Mutations in an antibody Fv designed against a Bradyrhizobium DUF4242 protein

The target is a DUF4242 domain-containing protein from Bradyrhizobium: MPRFMIERNFAERLEMTKEGADRVNRINDEEGVRWLLTFLSADKRKTYCLYEAESAEAIRNAARRNDIPADVIIQVDEIRPAMFA

The starting binder is an antibody Fv: VH: EVQLQQSGTVLARPGASVKMSCEASGYGADDLVIHWLKKRPGQGLEWIGTINSYIGARSYNQRFKGKAKLTAVTSTSTAYMELSSLTNEDSAVYYCTRREGGKGGKSMKSYWGQGTTLTVSS VL: DIQMTQTTSSLSASLGDRVTISCRASQDIGNELTWYQQKPDGTVKLLIYYASKLQSGVPSRFSGSGSGTDYSLTISNLEQEDVANYFCQQYFTYPPTFGGGTKLEIK

Predicted structure:
């Protein structure tokens, strides 16, 4: 399944709770997208989220239902130094 | 299902700040995601911004960055909007709304508060 | 920003008439458009979503049509309770934007 990196920008510091994450995952599951991990900026106003999904459109649908931004969506693959050892 | 009750009419002077509220009640009211809209006479509605309390996310229309500040208190299911540095251009009716989209776009529900009238005059 | 235009600001029609209200977007919005009704008492109701899908509880005399940049709301068999302001909204991209509204009156 393709992987995507989503850049999200927030006006205020992000304050995620367990309950919030559970709701995000529930809506994502319904839309056929899977949240793998997130890198959160030090000021807590920007995220880089790694997702699995069939398409960028599925990610946009999930973002709309979660009411969170999806400012940039780029299909990506993982490269690790160990892959070249 | 969800009902949105907004605070009452506000009269303010230029340069002041005001804070208005939107209280959600009914089934599902603890899912506090609120959109704020501005309606001036003779003009269409403008989207001000959205607060998503689950993750503390806030999104603003660029035109309202620095003008509006959105907050929420989840224990009381109440969203707030503060408007600062008021001018006559801020005189309007302000609505809070909530929208619930269904899986794959197969449904949509929309809930509106009754509106809060703000009048800014010298 | 996507500009939404309703060129007709008011309509006057008779009971039983069929009326059509137009909404034009400044670019293709992929049918991601809602129609709202605002009654004189200020209450707002969603009528149509995704350009043509009728919201539950809305009378079938309301219908939506269009695609791309041009959209319409049609009210058949006009009734007194249909006196209201009707406006469109696109939700294709941020910021969501609205038409200026069309006020419908019964003569």
């Amino acid at each position: 399944m393709p992987r995507f990196m989503i850049e999200r920008n927030f006006a205020e510091r992000l304050e995620m709770t367990k309950e919030g994450a559970d709701r995000v995952n529930r809506i994502n599951d319904e839309e056929g997208v899977r949240w793998l991990l997130t890198f959160l900026s030090a000021d807590k106003r920007k995220t880089y989220c790694l997702y699995e999904a069939e398409s960028a459109e599925a990610i946009r649908n999930a973002a709309r239902r979660n009411d969170i931004p999806a400012d940039v969506i780029i299909q990506v693959d993982e490269i690790r130094p160990a892959m070249f050892a | 299902e969800v009902q949105l009750q907004q605070s009452g009419t506000v009269l303010a002077r230029p340069g002041a700040s005001v804070k208005m509220s939107c209280e959600a009640s009914g089934y599902g009211a603890d899912d506090l995601v609120i959109h704020w809209l501005k309606k001036r006479p003779g003009q269409g509605l403008e989207w001000i911004g959205t607060i998503n309390s689950y993750i503390g996310a806030r999104s603003y229309n660029q035109r309202f960055k620095g003008k509006a500040k959105l907050t929420a208190v989840t224990s009381t299911s109440t969203a707030y909007m503060e408007l600062s540095s008021l001018t006559n251009e801020d005189s309007a009716v302000y609505y809070c709304t909530r929208r619930e989209g269904g899986k794959g776009g197969k449904s949509m529900k929309s809930y509106w508060g009754q509106g809060t009238t703000l009048t800014v005059s010298s | 920003d996507i500009q939404m235009t309703q060129t007709t600001s008011s309509l006057s029609a008779s009971l039983g008439d069929r009326v059509t209200i137009s909404c034009r977007a400044s670019q293709d919005i992929g049918n991601e458009l809602t129609w709202y009704q605002q009654k004189p008492d200020g209450t707002v109701k969603l009528l149509i979503y995704y350009a043509s899908k009728l919201q539950s509880g809305v009378p079938s005399r309301f219908s939506g049509s269009g695609s791309g940049t041009d959209y319409s709301l049609t009210i058949s068999n006009l009734e007194q309770e249909d006196v209201a302001n009707y406006f469109c909204q696109q939700y294709f991209t941020y910021p969501p934007t609205f038409g200026g509204g069309t006020k419908l009156e019964i003569k």

Binder residues are marked heavy or light, and numbering runs sequentially along each chain. No design has been tested at the bench, so all structures and binding outcomes are computed predictions.

The site mixes hydrophobic loops with charged helices. Heavy CDR2 follows the target loop from Phe10 to Met16, bonding to its backbone and setting heavy Ile55 against target Leu14, Met16 and Ile68. Heavy Asp31 and Tyr54 meet target Arg23, while heavy Val33 and Asn52 lie by target Asp67. Heavy CDR3 reaches target Glu30, Glu31 and Arg65, and light Glu32 pairs with target Arg64. This Fv is the first reference, meaning the best design so far, from which each new design is made and against which it is judged.

The first design combines heavy D31N and H35Y, and is predicted to bind far less strongly than the reference. Heavy Asp31 forms a salt bridge with target Arg23, while heavy His35 only grazes target Asp67. The variant cannot be placed reliably on the target, so the lost charge, the larger ring or both could be responsible.

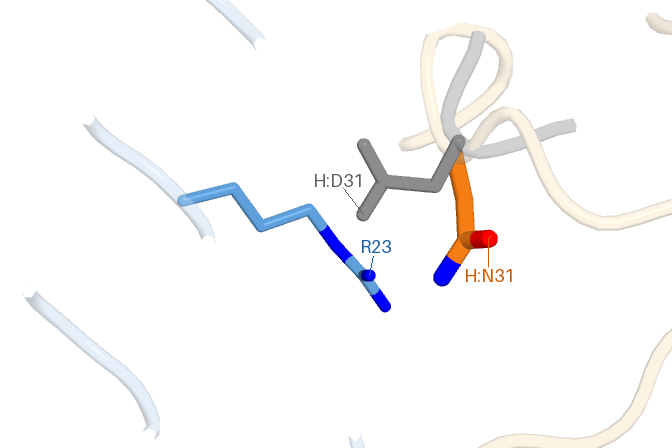
Heavy D31N is shown beside target Arg23, with the old side chain gray, the new one orange and target residues blue. Throughout, dashed lines are the polar contacts of just the one model drawn; the discussion ignores those that don't recur across predictions.

Heavy R58W behaves in the model as a severely compromised binder. In CDR2, heavy Arg58 makes a backbone hydrogen bond with target Ala11 and rests against target Glu12. Tryptophan could in principle keep that bond, so its rigid bulk may be the difficulty, but there is no dependable pose to confirm this.

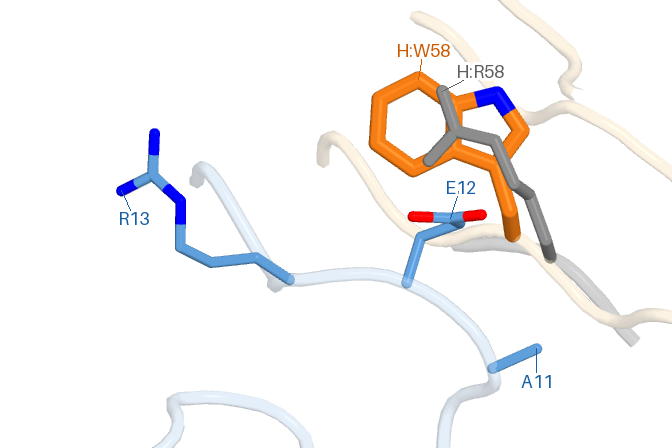
Heavy R58W is shown with target Ala11, Glu12 and Arg13.

When introduced into the reference, heavy D31F is predicted to impair binding. An aromatic ring in CDR1 cannot reproduce the salt bridge from heavy Asp31 to target Arg23. Whether it finds another contact is unclear, because the variant's position on the target is uncertain.

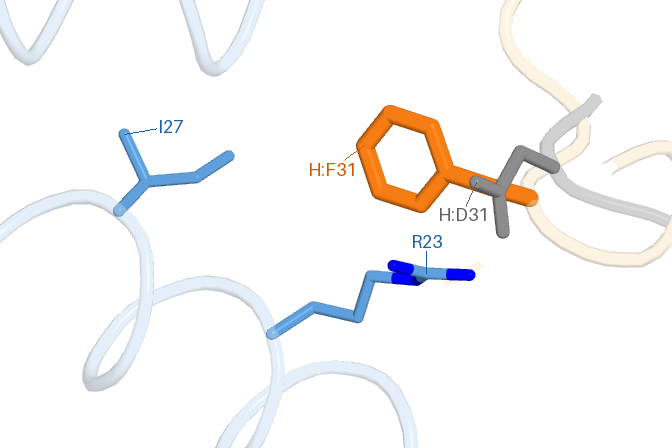
Heavy D31F is shown with target Arg23 and Ile27.

The heavy D31S design is expected to bind far less strongly than the reference. Serine also gives up the salt bridge to target Arg23, and no convincing complex emerges. With small, similarly sized and large neutral replacements all faring worse, the starting interface seems to depend on this charge.

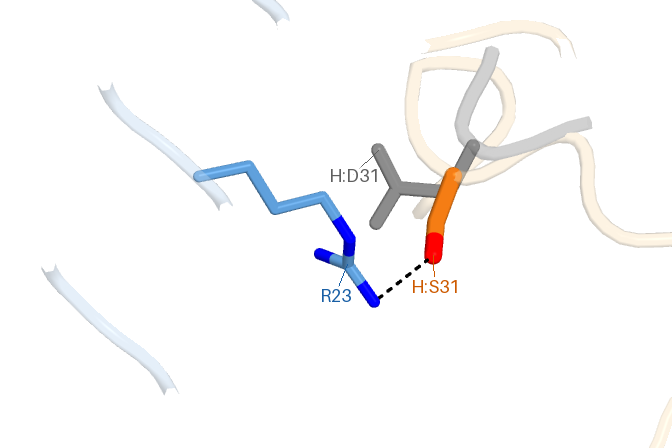
Heavy D31S is shown beside target Arg23.

Heavy G56Y with heavy G104E is modelled as a much poorer binder. Heavy Gly56 skims target Arg13 and Glu15, and the backbone of heavy Gly104 hydrogen bonds to target Glu31. The new glutamate might repel target Glu31, and tyrosine might strain CDR2, but the pose is unresolved and the effects cannot be separated.

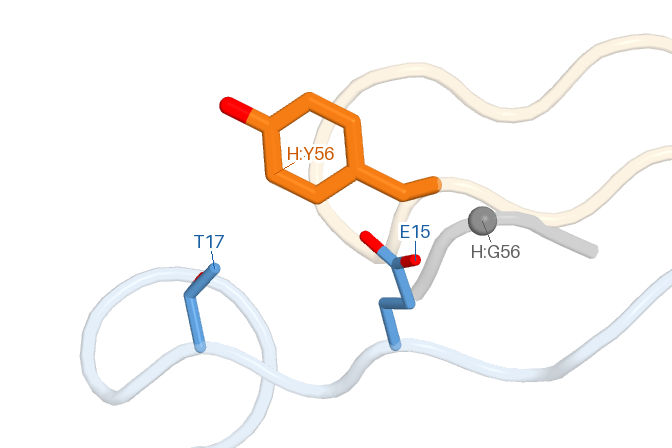
Heavy G56Y is shown with target Glu15 and Thr17.

Introducing heavy I55N greatly impairs predicted binding. Heavy Ile55 nestles among target Leu14, Met16 and Ile68, with a backbone hydrogen bond to target Glu15. The variant has no trustworthy placement, but a polar amide is plausibly a poor match for these hydrophobic neighbours, which offer little in return for the water it must shed.

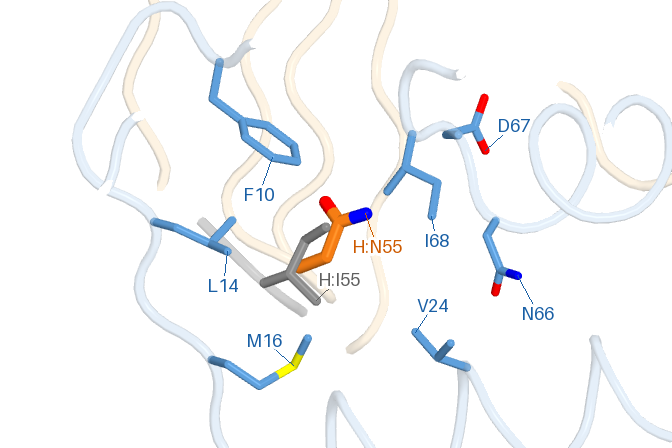
Heavy I55N, laid onto the earlier design's pose, is shown with target Phe10, Leu14, Met16, Val24 and Ile68.

With heavy G56R, the Fv is predicted to bind far more weakly than the reference. The glycine's faint contacts with target Arg13 and Glu15 do not explain such a loss, and the arginine's contacts cannot be assigned. The loop may need the small size or backbone freedom of glycine.

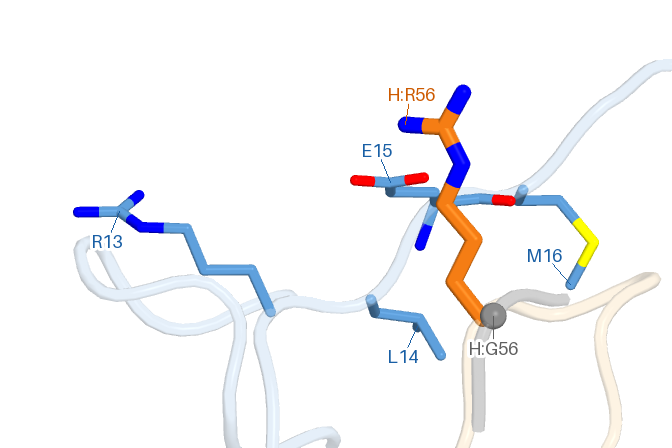
Heavy G56R, laid onto the earlier design's pose, is shown with target Arg13, Leu14, Glu15 and Met16.

Heavy Y54N with heavy R58I behaves as an improved binder in the prediction, and both mutations enter the reference. Heavy Asn54 stays against target Arg23 without the tyrosine's hydrogen bond. Heavy Ile58 keeps the backbone bond to target Ala11 and the contact with target Glu12, and adds packing against that alanine, which may suit a compact hydrophobic side chain. Elsewhere, heavy Ile55 gains contact with target Gly20 but loses its backbone bond to target Glu15, and light Tyr50 hydrogen bonds to target Glu57. Neither mutation can be credited alone.

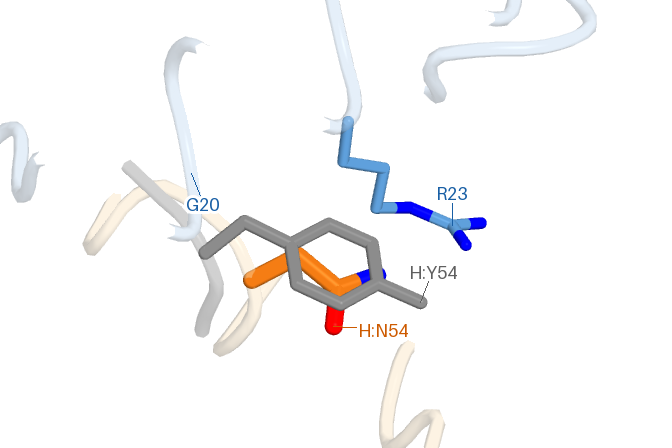
Heavy Y54N is shown with target Gly20 and Arg23.

Added to this reference, heavy G101H improves predicted binding and is carried forward. This CDR3 position retains its backbone hydrogen bond to target Arg65 and now lays a ring against target Arg64. The added packing appears to outweigh the loss of a hydrogen bond from heavy His35 to target Asp67 and of contact between heavy Lys103 and target Glu30.

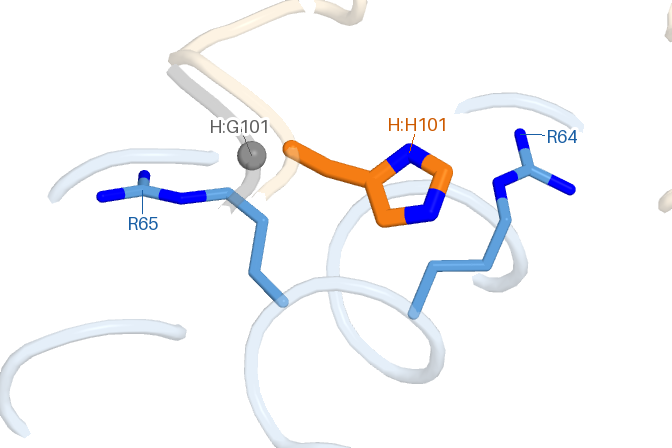
Heavy G101H is shown with target Arg64 and Arg65.

The design carrying heavy N52D and G105R is computed to bind far less strongly than the reference. Heavy Asn52 hydrogen bonds to the backbone of target Asn66 and Asp67, whereas aspartate forms a salt bridge with target Arg23. Heavy Arg105 replaces a glancing contact at target Asn61 with a salt bridge to target Glu57, close to the like charge of target Arg64. Heavy Asn54 leaves target Arg23, and light Glu32 loses a salt bridge to target Arg60. The new charge pairs may not repay the lost backbone bonds, since aspartate lacks the amide's hydrogen bond donor.

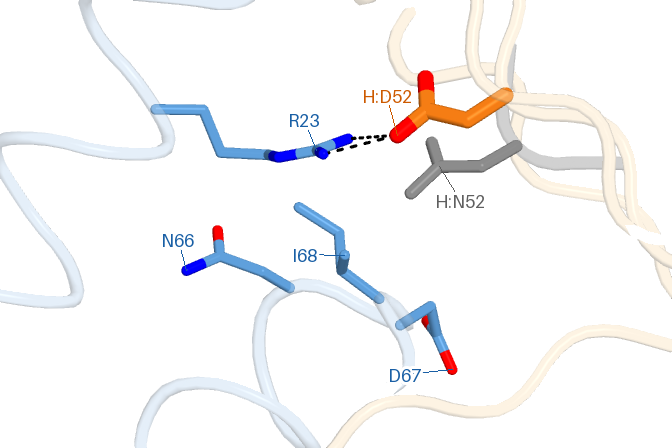
Heavy N52D is shown with target Arg23, Asn66, Asp67 and Ile68.

Heavy G105Y is modelled as a compromised binder. Where glycine hardly reaches target Asn61, tyrosine lies against and hydrogen bonds to both target Asn61 and Arg64, and heavy Lys103 regains target Glu30. Heavy His101, however, loses its contact with target Arg64, so the two rings may compete for the same surface.

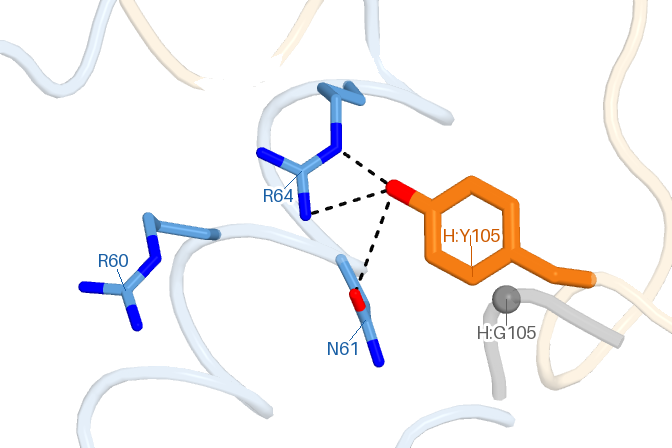
Heavy G105Y is shown with target Arg60, Asn61 and Arg64.

Introduced together, heavy G105R and light T93I are predicted to improve binding, and this design becomes the reference. Heavy Arg105 again pairs with target Glu57, despite nearby target Arg60 and Arg64. In light CDR3, Ile93 rests on target Asp71, which threonine only brushed. New hydrogen bonds join the backbones of heavy Gly56, light Phe92 and light Tyr94 to target Glu15, Arg60 and Asp71 respectively, while light Tyr50 releases target Glu57. The credit cannot be divided, but the result points to heavy N52D as the likelier liability in the earlier pairing.

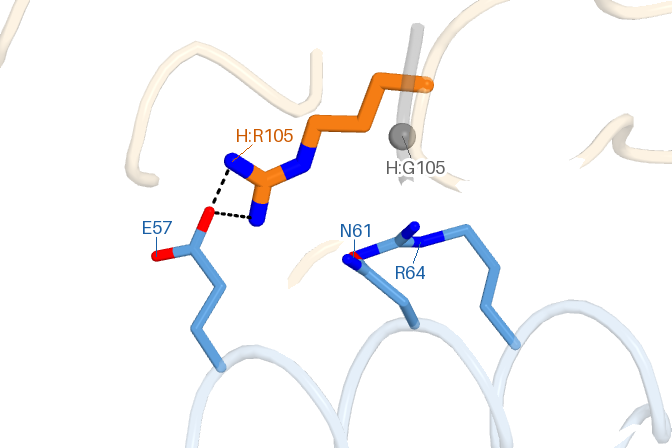
Heavy G105R is shown with target Glu57, Asn61 and Arg64.

The design with light E32D and P96F is expected to bind more strongly than the reference, and both mutations are kept. In light CDR1, Glu32 bridges to target Arg60 and Arg64, while the shorter aspartate holds only the latter. Neither proline nor phenylalanine at light position 96 has a lasting target contact. Heavy Ile55 and Arg105 gain packing against target Gly20 and Arg64 respectively, but the backbone bonds from heavy Gly56 and light Tyr94 disappear. These contacts do not clearly explain the gain.

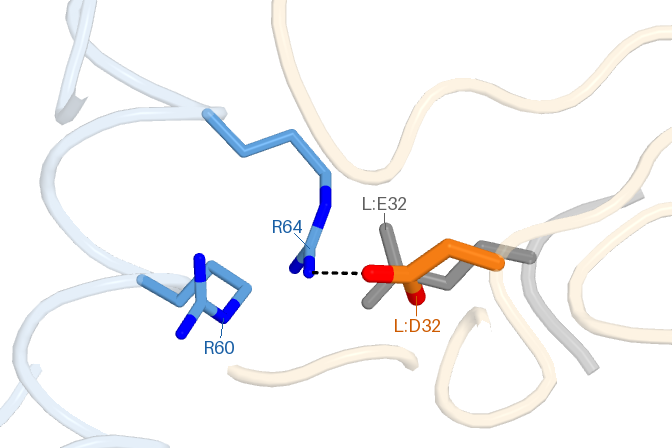
Light E32D is shown with target Arg60 and Arg64.

Heavy G56Y with light Y94H behaves as a weaker binder in the model. Heavy Tyr56 gains contact with target Glu15 and Thr17, but light His94 keeps little of the tyrosine's packing against target Pro69. Light Ile93 also slips from target Asp71, and heavy Arg105 from target Arg64. Either mutation could be responsible, although every design replacing heavy Gly56 has fared worse.

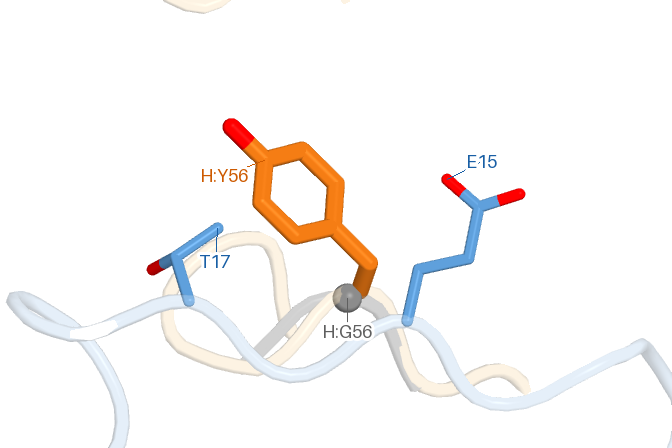
Heavy G56Y is shown with target Glu15 and Thr17.

Together, heavy D31Q and light I93H have essentially no effect on predicted binding, and the reference is unchanged. Heavy Gln31 lies against target Arg23 without a salt bridge, and light His93 only skirts target Asp71, where isoleucine made closer contact. Heavy Gly56 recovers its backbone bond to target Glu15. The charge at heavy position 31 may matter less in this more developed interface, or other changes may offset its loss.

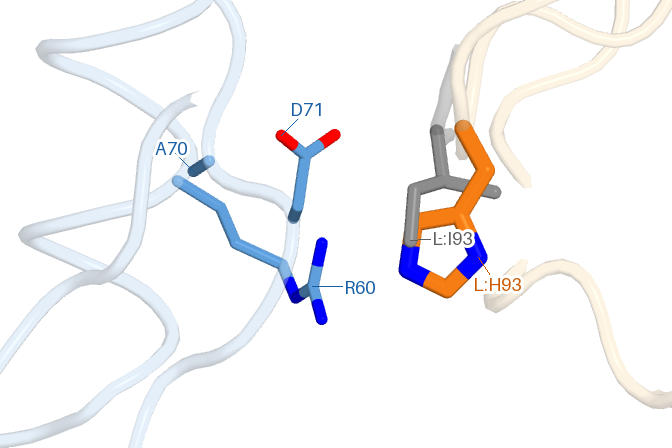
Light I93H is shown with target Arg60, Ala70 and Asp71.

The heavy I55D and I58V design is predicted to bind far less strongly than the reference. Heavy Asp55 keeps contact with target Met16 and gains a backbone bond to target Glu15, but loses target Gly20 and Ile68. Heavy Val58 preserves the backbone bond to target Ala11 without packing against it. Given the heavy I55N result, a charge in the hydrophobic patch is the likelier cause, though valine may contribute.

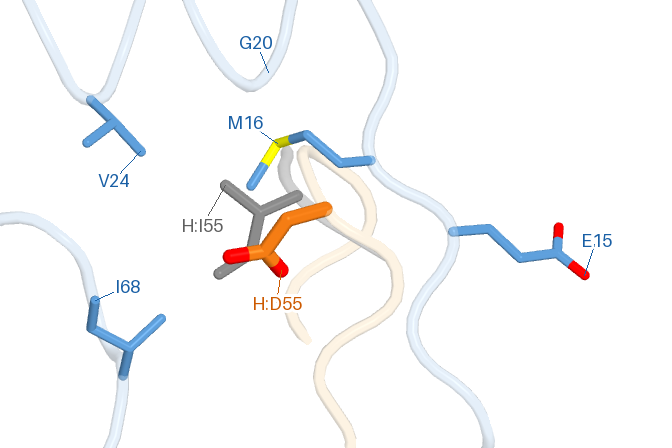
Heavy I55D is shown with target Glu15, Met16, Gly20, Val24 and Ile68.

Heavy I55P with heavy G104S is computed to be a compromised binder. Proline retains the isoleucine's contacts with target Met16, Gly20 and Ile68, and serine adds a side-chain hydrogen bond to target Glu31 alongside the backbone one. Heavy Asn54 gains hydrogen bonds too, while heavy Arg105 loses its packing against target Arg64. The contacts explain little here, and the cost may lie in restricting either loop's backbone.

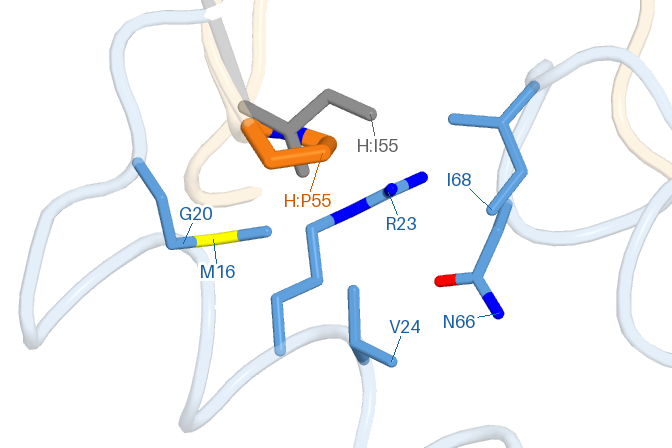
Heavy I55P is shown with target Met16, Gly20, Val24 and Ile68.

Restoring two starting residues through heavy N54Y and R105G impairs predicted binding. Heavy Tyr54 keeps contact with target Arg23, and also leans on target Asn66 and bonds to its backbone. Heavy Gly105 gives up the salt bridge to target Glu57, the hydrogen bond to target Asn61 and the packing against target Arg64. Those losses plausibly dominate, although neither reversion is tested alone.

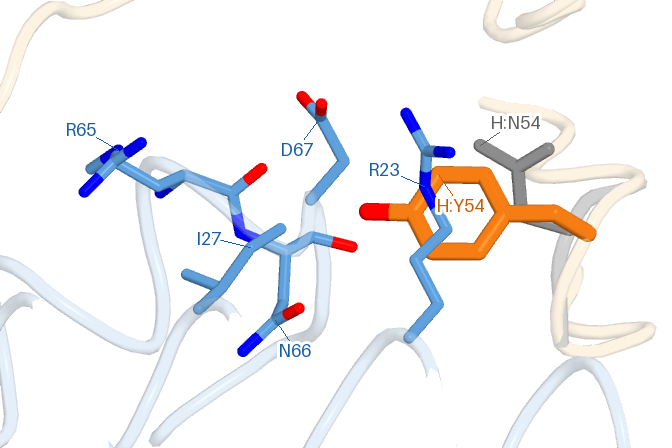
Heavy N54Y is shown with target Arg23, Ile27, Arg65, Asn66 and Asp67.

The best design overall carries heavy Y54N, R58I, G101H and G105R with light E32D, T93I and P96F, and is predicted to bind far better than the start, in a confidently modelled complex. Its sequence is: VH: EVQLQQSGTVLARPGASVKMSCEASGYGADDLVIHWLKKRPGQGLEWIGTINSNIGAISYNQRFKGKAKLTAVTSTSTAYMELSSLTNEDSAVYYCTRREHGKGRKSMKSYWGQGTTLTVSS VL: DIQMTQTTSSLSASLGDRVTISCRASQDIGNDLTWYQQKPDGTVKLLIYYASKLQSGVPSRFSGSGSGTDYSLTISNLEQEDVANYFCQQYFIYPFTFGGGTKLEIK

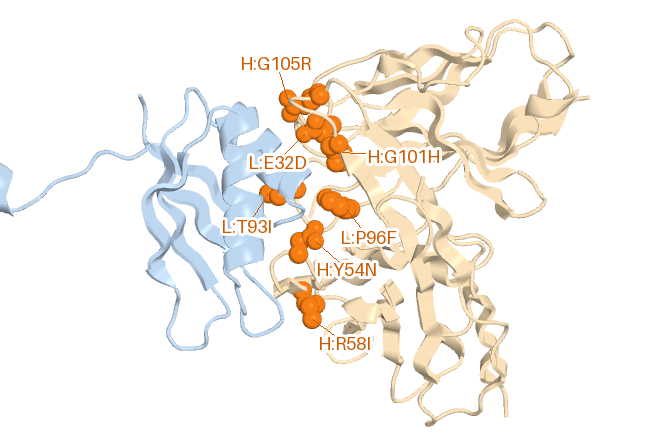
The whole final complex is shown with the target pale blue, the binder pale orange and the side chains that differ from the start as orange spheres.

Along the target's loops, the predictions favor a hydrophobic heavy CDR2 with its backbone hydrogen bonding intact. Heavy Ile55 covers target Met16, Gly20 and Ile68, heavy Ile58 follows target Ala11 and Glu12, and heavy Asn52 offers a neutral amide to the backbone of target Asn66 and Asp67. Heavy position 56 is best left as glycine. Heavy Asp31 and Asn54 meet target Arg23, with heavy Gln31 tolerated in one later combination.

On the helical face, they favor heavy His101 and an acidic light position 32 around target Arg64, heavy Arg105 reaching target Glu57, and heavy Gly104 beside target Glu31. Light Ile93 and Tyr94 extend the packing to target Asp71 and Pro69. Of the retained mutations, only heavy G101H is shown to help alone, and the rest are supported as pairs.

The predictions argue against polar or charged residues at heavy position 55, tryptophan at heavy 58, tyrosine at heavy 105 and, less certainly, aspartate at heavy 52 or a side chain at heavy 104. They favor additions that preserve the central hydrophobic contacts and the loop shapes, since several designs gain hydrogen bonds or salt bridges and still fare worse.